Mutations in a minibinder against D,D-heptose 1,7-bisphosphate phosphatase

The target was D,D-heptose 1,7-bisphosphate phosphatase from Verrucomicrobiae.

Target sequence: MSGGTDRRCRAVFFDRDGVVNRSPGAGYVLAPDQFHLNDGIAEAVRFLNERSVLAIVVTSQKGVGKGLMSDDDLAAIHRRMESELAEKGAAFDAIYAYTGTPRCPHRAKPDPEMILTAAERFSIDLRLSWMIGDADRDIAMGRAAGLAGTIRLRGEKPIATPADHTLESPLEILDFLRRIL

Starting sequence of the 69-residue minibinder: MDDASRQAAIRRLQALYRLAAEIEASRGPTADIAEILKDIRVAIRHLENGKDVPEGLMAAIEEWARAQQ

Predicted starting complex, target first:
């Protein structure tokens, strides 16, 4: 209704591993001391905060379902992430994690469920919103959600599902977002 | 777990690793094969460090292995 819901917002959706934090490579981030924020991310998220564009994490954390860490361990990692961003004046508006446990309410990438859930909660116009990921399933998820565009952050993972745009490092994200938002 | 059983488990996991690596070499890298290669390495590391493999991790590896038959 026009009284409170016609003003839809934009969002940028971020994969966590390999985008927000240093890729764990052939391992998992299982504890806060293994979480390393990528340079450039805080500045990009702060830019979004200042322009009232939502910054939302959508992540696959199958280490929980595999018994490598607990839900509490994952929560501690995300508290570390939020604390490091806050020290730099930035904040994610929401974090959605697929854990691969029977209790998990989310569906795995490339299913767009996490994006669609966020869109319902925050009244996001997906056609004005973007996905940044480092894997094929991130790009596929963003396309399945009907986002305005998908952004691939190049890393060690092979590319079979090309994104609309490819960036070479997290340091390029801020300038890119300035051009499209 | 005794040492003989631990070493047998490691040998089985090493065989699965070689199978996954052969599939990667034959068909190219994919996200699924990268994940199973990682999971097998983590499982072997647990056993080498004197730890049991978490049940969920072993189940994921075994489910993958069955799918290759």
């Amino acid at each position: 209704m026009s009284g409170g819901t016609d003003r839809r917002c934009r969002a940028v959706f971020f994969d966590r591993d390999g985008v927000v934090n240093r890729s764990p490579g052939a391992g998992y981030v299982l504890a806060p001391d293994q979480f390393h924020l990528n340079d450039g991310i805080a500045e990009a998220v702060r830019f979004l905060n200042e322009r009232s564009v939502l910054a939302i994490v959508v992540t696959s954390q199958k280490g929980v379902g595999k018994g490598l860490m607990s839900d509490d361990d994952l929560a501690a990692i995300h508290r570390r992430m939020e604390s490091e961003l806050a020290e730099k004046g930035a904040a994610f508006d929401a974090i959605y994690a697929y854990t691969g446990t029977p209790r998990c309410p989310h569906r795995a990438k490339p299913d767009p469920e996490m994006i669609l859930t966020a869109a319902e909660r925050f009244s996001i116009d997906l056609r004005l919103s973007w996905m940044i990921g480092d894997a094929d399933r991130d790009i596929a998820m963003g396309r399945a959600a009907g986002l305005a565009g998908t952004i691939r952050l190049r890393g060690e993972k092979p590319i079979a599902t090309p994104a609309d745009h490819t960036l070479e490092s997290p340091l390029e994200i801020l300038d890119f977002l300035r051009r499209i938002l | 777990m005794d040492d003989a059983s631990r070493q047998a488990a490691i040998r089985r996991l090493q065989a699965l690793y070689r199978l996954a690596a052969e599939i990667e070499a034959s068909r190219g890298p994919t996200a699924d094969i990268a994940e199973i290669l990682k999971d097998i390495r983590v499982a072997i590391r647990h056993l080498e460090n004197g730890k049991d493999v978490p049940e969920g991790l072993m189940a994921a590896i075994e489910e993958w292995a069955r799918a290759q038959q």

Every structure and binding outcome described here was computed rather than measured in an experiment.

The first round made A60->V in the binder's third helix, and computed binding went up. Alanine and valine both only grazed target K66, so the contacts did not explain the gain, although a little more hydrophobic bulk may have suited the space beside the lysine. The V60 design became the template for further mutations.

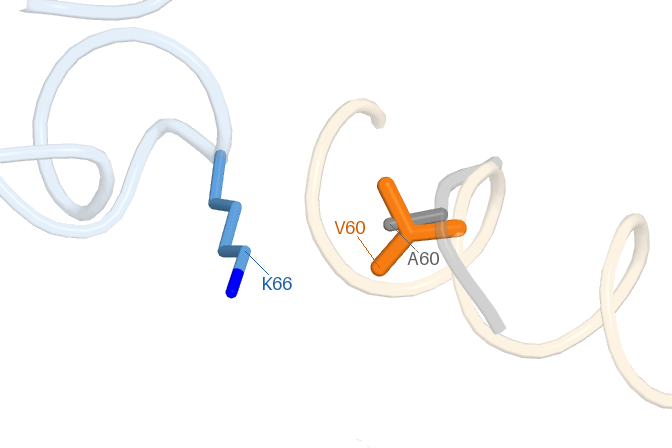
A60->V beside target K66, with the old side chain in gray, the new one in orange and the target in blue. Throughout, dashed lines are the polar contacts of just the one model drawn; the text goes by what most predictions agree on, which may be fewer bonds.

Round two, E35->T in the second helix, was predicted to be severely damaging. The glutamate had formed salt bridges with target K62 and K66, and with threonine the binder could no longer be placed reliably on the target. A short, neutral side chain presumably lacked both the reach and the charge to hold those lysines. The template kept E35.

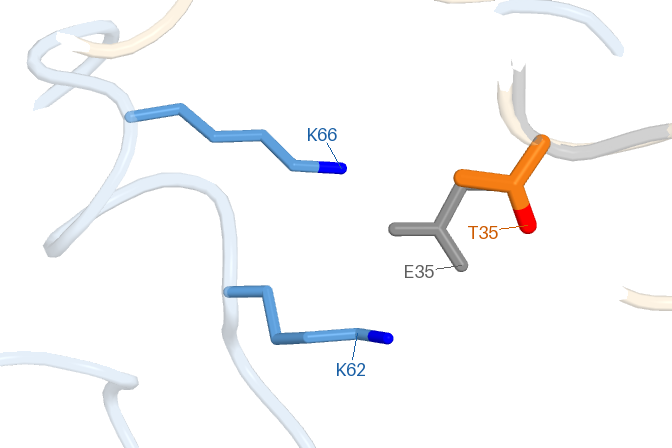
E35->T laid onto the template's pose, with target K62 and K66.

With L57->E in round three, computed binding fell sharply. In the template, this third-helix leucine lay against target K66, and their backbones shared a hydrogen bond. The variant gave no trustworthy model of the complex and was dropped. An acid near a lysine can look attractive, but this position probably needed nonpolar contact with the lysine's hydrocarbon stem.

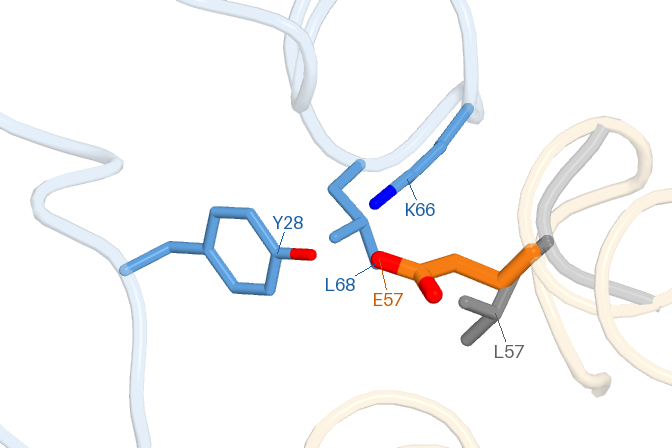
L57->E superimposed on the template's pose, with target Y28, K66 and L68.

Round four tried H46->M in the second helix, and computed binding went down, so the histidine stayed. Either side chain made only glancing contact with target L68, which left the loss without a clear structural explanation.

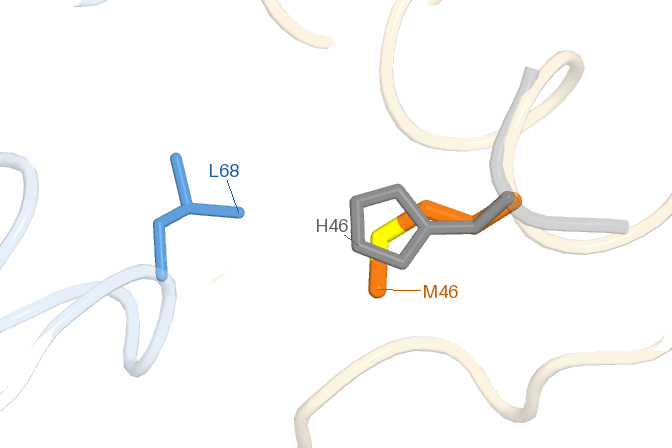
H46->M shown with target L68.

In round five, G56->N in the third helix was predicted to be tolerated, with no real change. Glycine had only brushed target G65 and K66, whereas asparagine hydrogen-bonded to the G65 backbone and rested against K66. Binder V42 also gained contact with target L68. The cost of stripping water from the amide may have offset these additions, and the mutation was not carried forward.

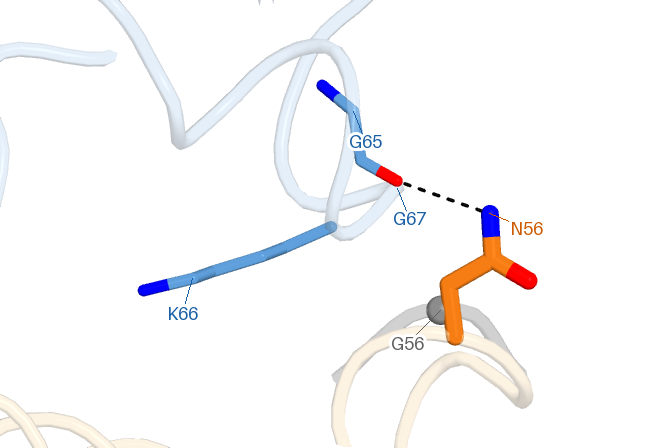
G56->N beside target G65, K66 and G67.

Computed binding dropped steeply in round six, with D39->W. From the second helix, the aspartate had hydrogen-bonded to target Y28 while lying against target K66 and forming a salt bridge with it. The tryptophan variant had no well-defined binding mode and was set aside. Loss of the carboxylate was a likely cause, though this mutation could not separate that from the added bulk.

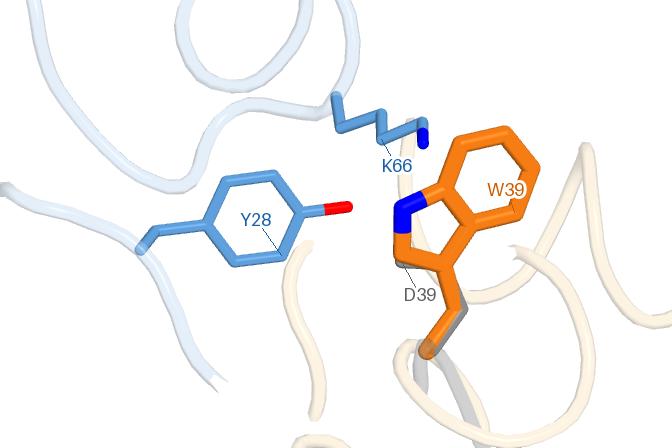
D39->W laid onto the template's pose, with target Y28 and K66.

Round seven made V60->I, which was predicted to be damaging. Isoleucine packed against target K66, which valine had scarcely reached, so closer contact did not translate into a gain. With valine ahead of both alanine and isoleucine, the position seemed to prefer an intermediate size, and V60 remained.

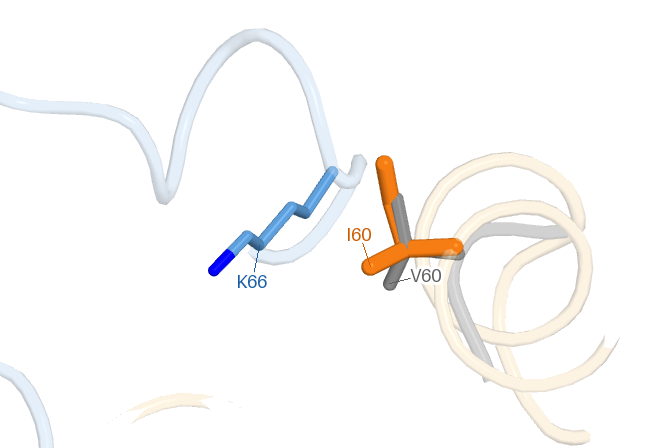
V60->I beside target K66.

The mutation in round eight, K38->I in the second helix, left computed binding about level. Lysine had lain across target loop residues A26, G27 and Y28, and isoleucine kept the contacts with A26 and Y28. This suggested that the lysine contributed mainly through its aliphatic portion, with little need for its charge. The template retained K38.

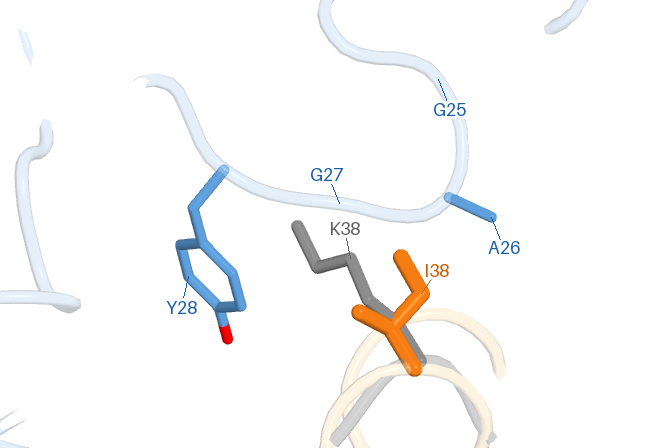
K38->I with target G25, A26, G27 and Y28.

Round nine introduced A31->E in the second helix and was predicted to be advantageous. Alanine had hardly touched target R137. Glutamate packed against target A135, D136 and R137, hydrogen-bonded to the backbone of the latter two, and formed a salt bridge with R137. Binder E35 gained a salt bridge to the same arginine. These interactions apparently outweighed the repulsion expected from the nearby acid of target D136, and E31 joined V60 in the template.

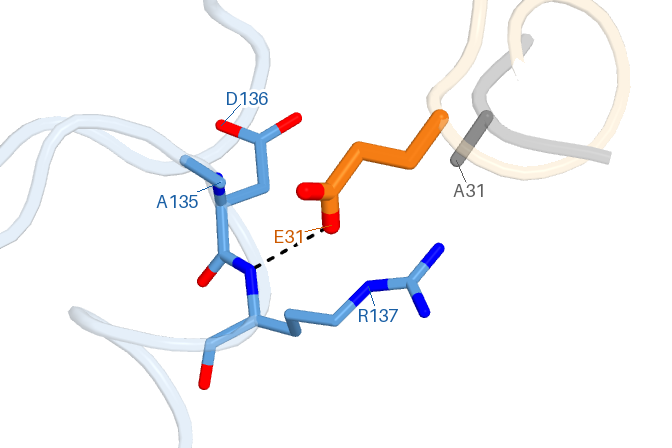
A31->E with target A135, D136 and R137.

In round ten, R45->D reversed a charge on the second helix, and computed binding rose. Neither residue made a persistent contact with the target. Binder V42 picked up packing against target L68, but that had also happened in round five without a net benefit, so the contacts did not settle the cause. A more negative binder may simply have complemented this lysine- and arginine-bearing site. D45 was carried forward.

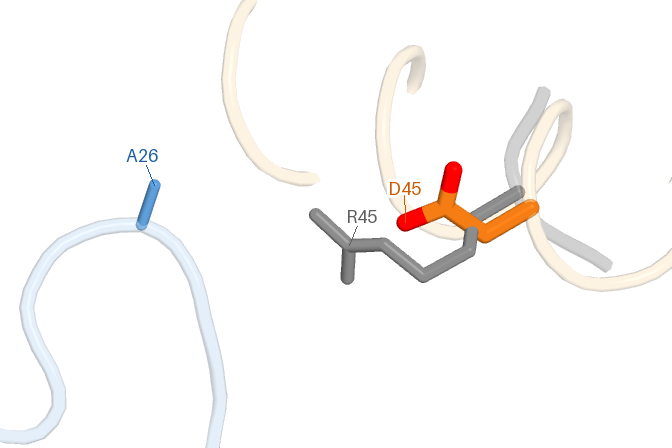
R45->D shown with target A26.

Round eleven made the reversion E31->A, and computed binding went down. Alanine held no lasting contact with the target, giving up the backbone hydrogen bonds and packing at D136 and R137 as well as the R137 salt bridge. The glutamate therefore still appeared to contribute with D45 present, and it stayed.

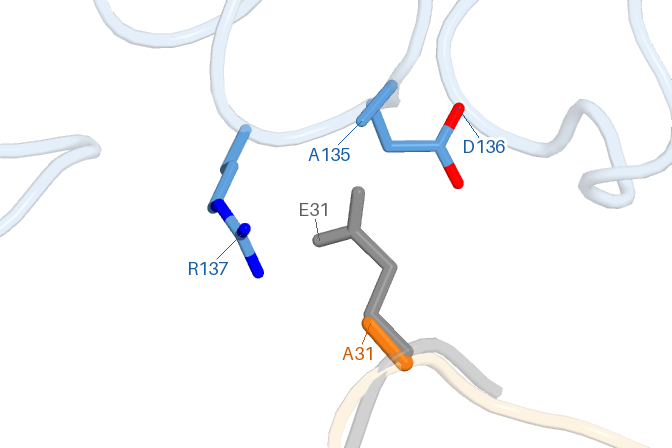
E31->A with target A135, D136 and R137.

L57->R, in round twelve, was predicted to be highly damaging. The leucine's packing and backbone hydrogen bond with target K66 gave way to a complex too uncertain to interpret. Since both charges had now fared badly here, the simplest reading was a need for hydrophobic packing, which might also steady the backbone pairing. L57 was retained.

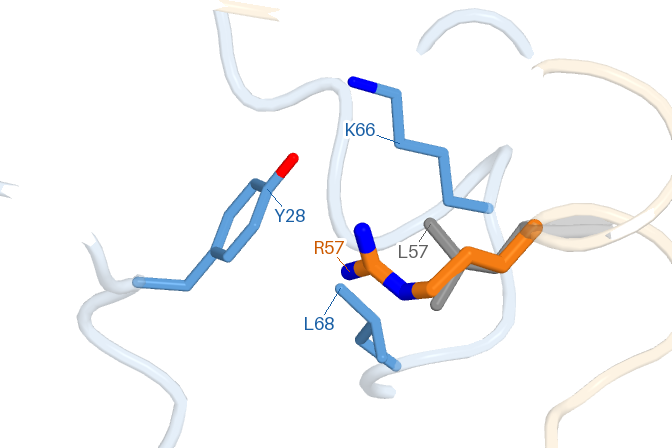
L57->R superimposed on the template's pose, with target Y28, K66 and L68.

Round thirteen tested G56->N on the template that now carried E31 and D45, and computed binding was essentially unchanged. Asparagine again replaced glycine's marginal contacts with a hydrogen bond to the target G65 backbone and packing against K66. Elsewhere, binder P54 gained contact with target L68, while binder K38 lost a hydrogen bond to the backbone of target G27. Gains and losses may have cancelled, and the template kept glycine.

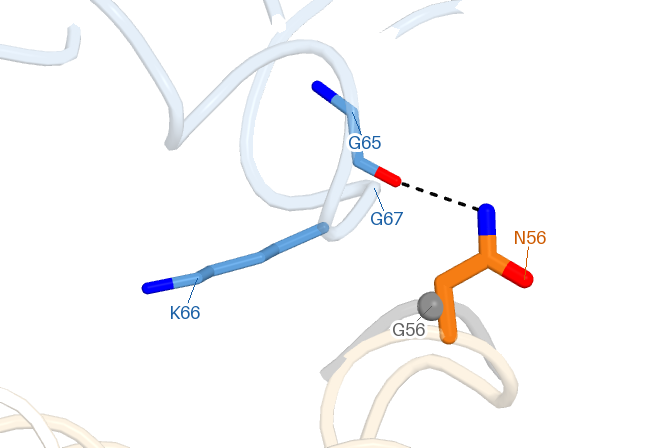
G56->N shown with target G65, K66 and G67.

In round fourteen, D39->K sent computed binding far down. No dependable bound arrangement emerged, and the variant was discarded. In the template's geometry, lysine would have put a positive charge next to target K66 and removed the carboxylate that engaged both that residue and target Y28.

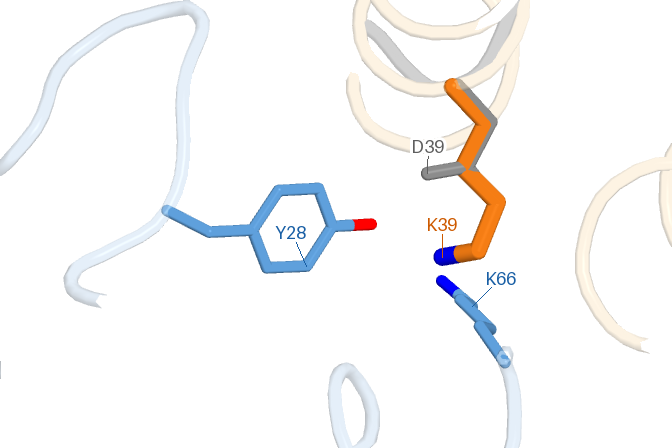
D39->K laid onto the template's pose, with target Y28 and K66.

Round fifteen tried D39->N, which was predicted to be severely damaging. Asparagine is close to aspartate in size and could in principle still hydrogen-bond to target Y28, but it cannot form the salt bridge with target K66, and the binder's placement again became uncertain. Together with the tryptophan and lysine results, this pointed to the negative charge as the critical feature. D39 stayed.

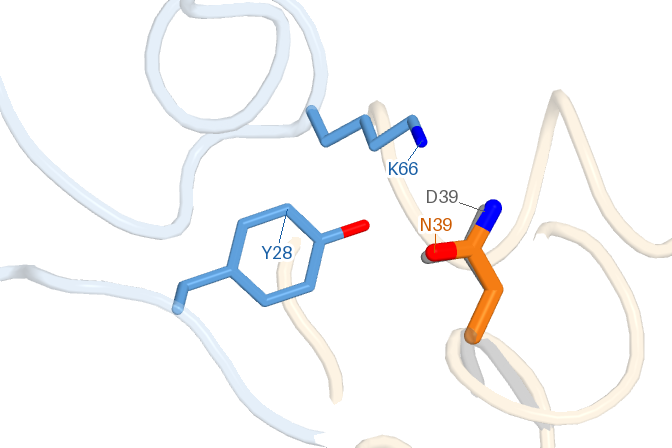
D39->N overlaid on the template's pose, with target Y28 and K66.

With E31->V in round sixteen, computed binding fell a long way, and the template was left as it was. Valine only skimmed target R137, losing the glutamate's salt bridge to it and the hydrogen bonds to the backbone of D136 and R137. Binder E35 also lost its salt bridge with target K66. That additional loss, perhaps caused by a beta-branched residue disturbing this part of the helix, could explain why valine cost more than alanine had.

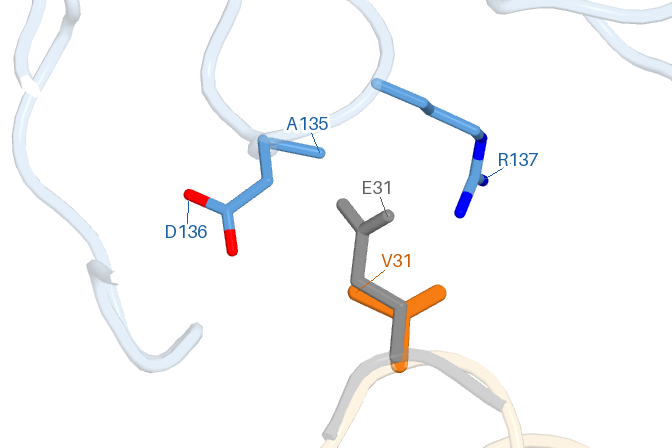
E31->V with target A135, D136 and R137.

The best design overall was the template established in round ten, carrying A31->E, R45->D and A60->V. Its computed binding was far above that of the starting design, and its interface was modelled with confidence.

Final sequence: MDDASRQAAIRRLQALYRLAAEIEASRGPTEDIAEILKDIRVAIDHLENGKDVPEGLMAVIEEWARAQQ

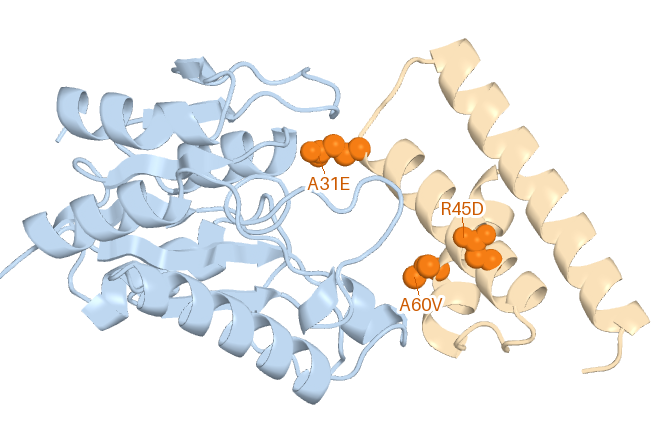
The whole final complex, with the target in pale blue, the binder in pale orange and the side chains changed by A31->E, R45->D and A60->V as orange spheres.

The predictions favored a binder that met the target's K62, K66 and R137 with well-placed acids. Binder D39 engaged target Y28 and K66, and binder E35 formed salt bridges with K62, K66 and R137. Binder E31 paired with target R137 and hydrogen-bonded to the backbone there and at D136. Binder D32 also paired with R137, though it was never mutated, and aspartate was preferred to arginine at binder position 45 despite having no steady contact.

Around those charges, the predictions favored nonpolar packing, with leucine at binder position 57 and the moderately sized valine at 60, both against target K66. Untested supporting contacts came from binder V42 on target Y28 and L68, binder P54 on target G67, and binder P29 on target P158. On the binder, position 38 accepted lysine or isoleucine, and 56 accepted glycine or asparagine. The changes to avoid, by these predictions, were removing the acid at 31, 35 or 39, placing a charge at 57, enlarging 60 to isoleucine, and replacing H46 with methionine.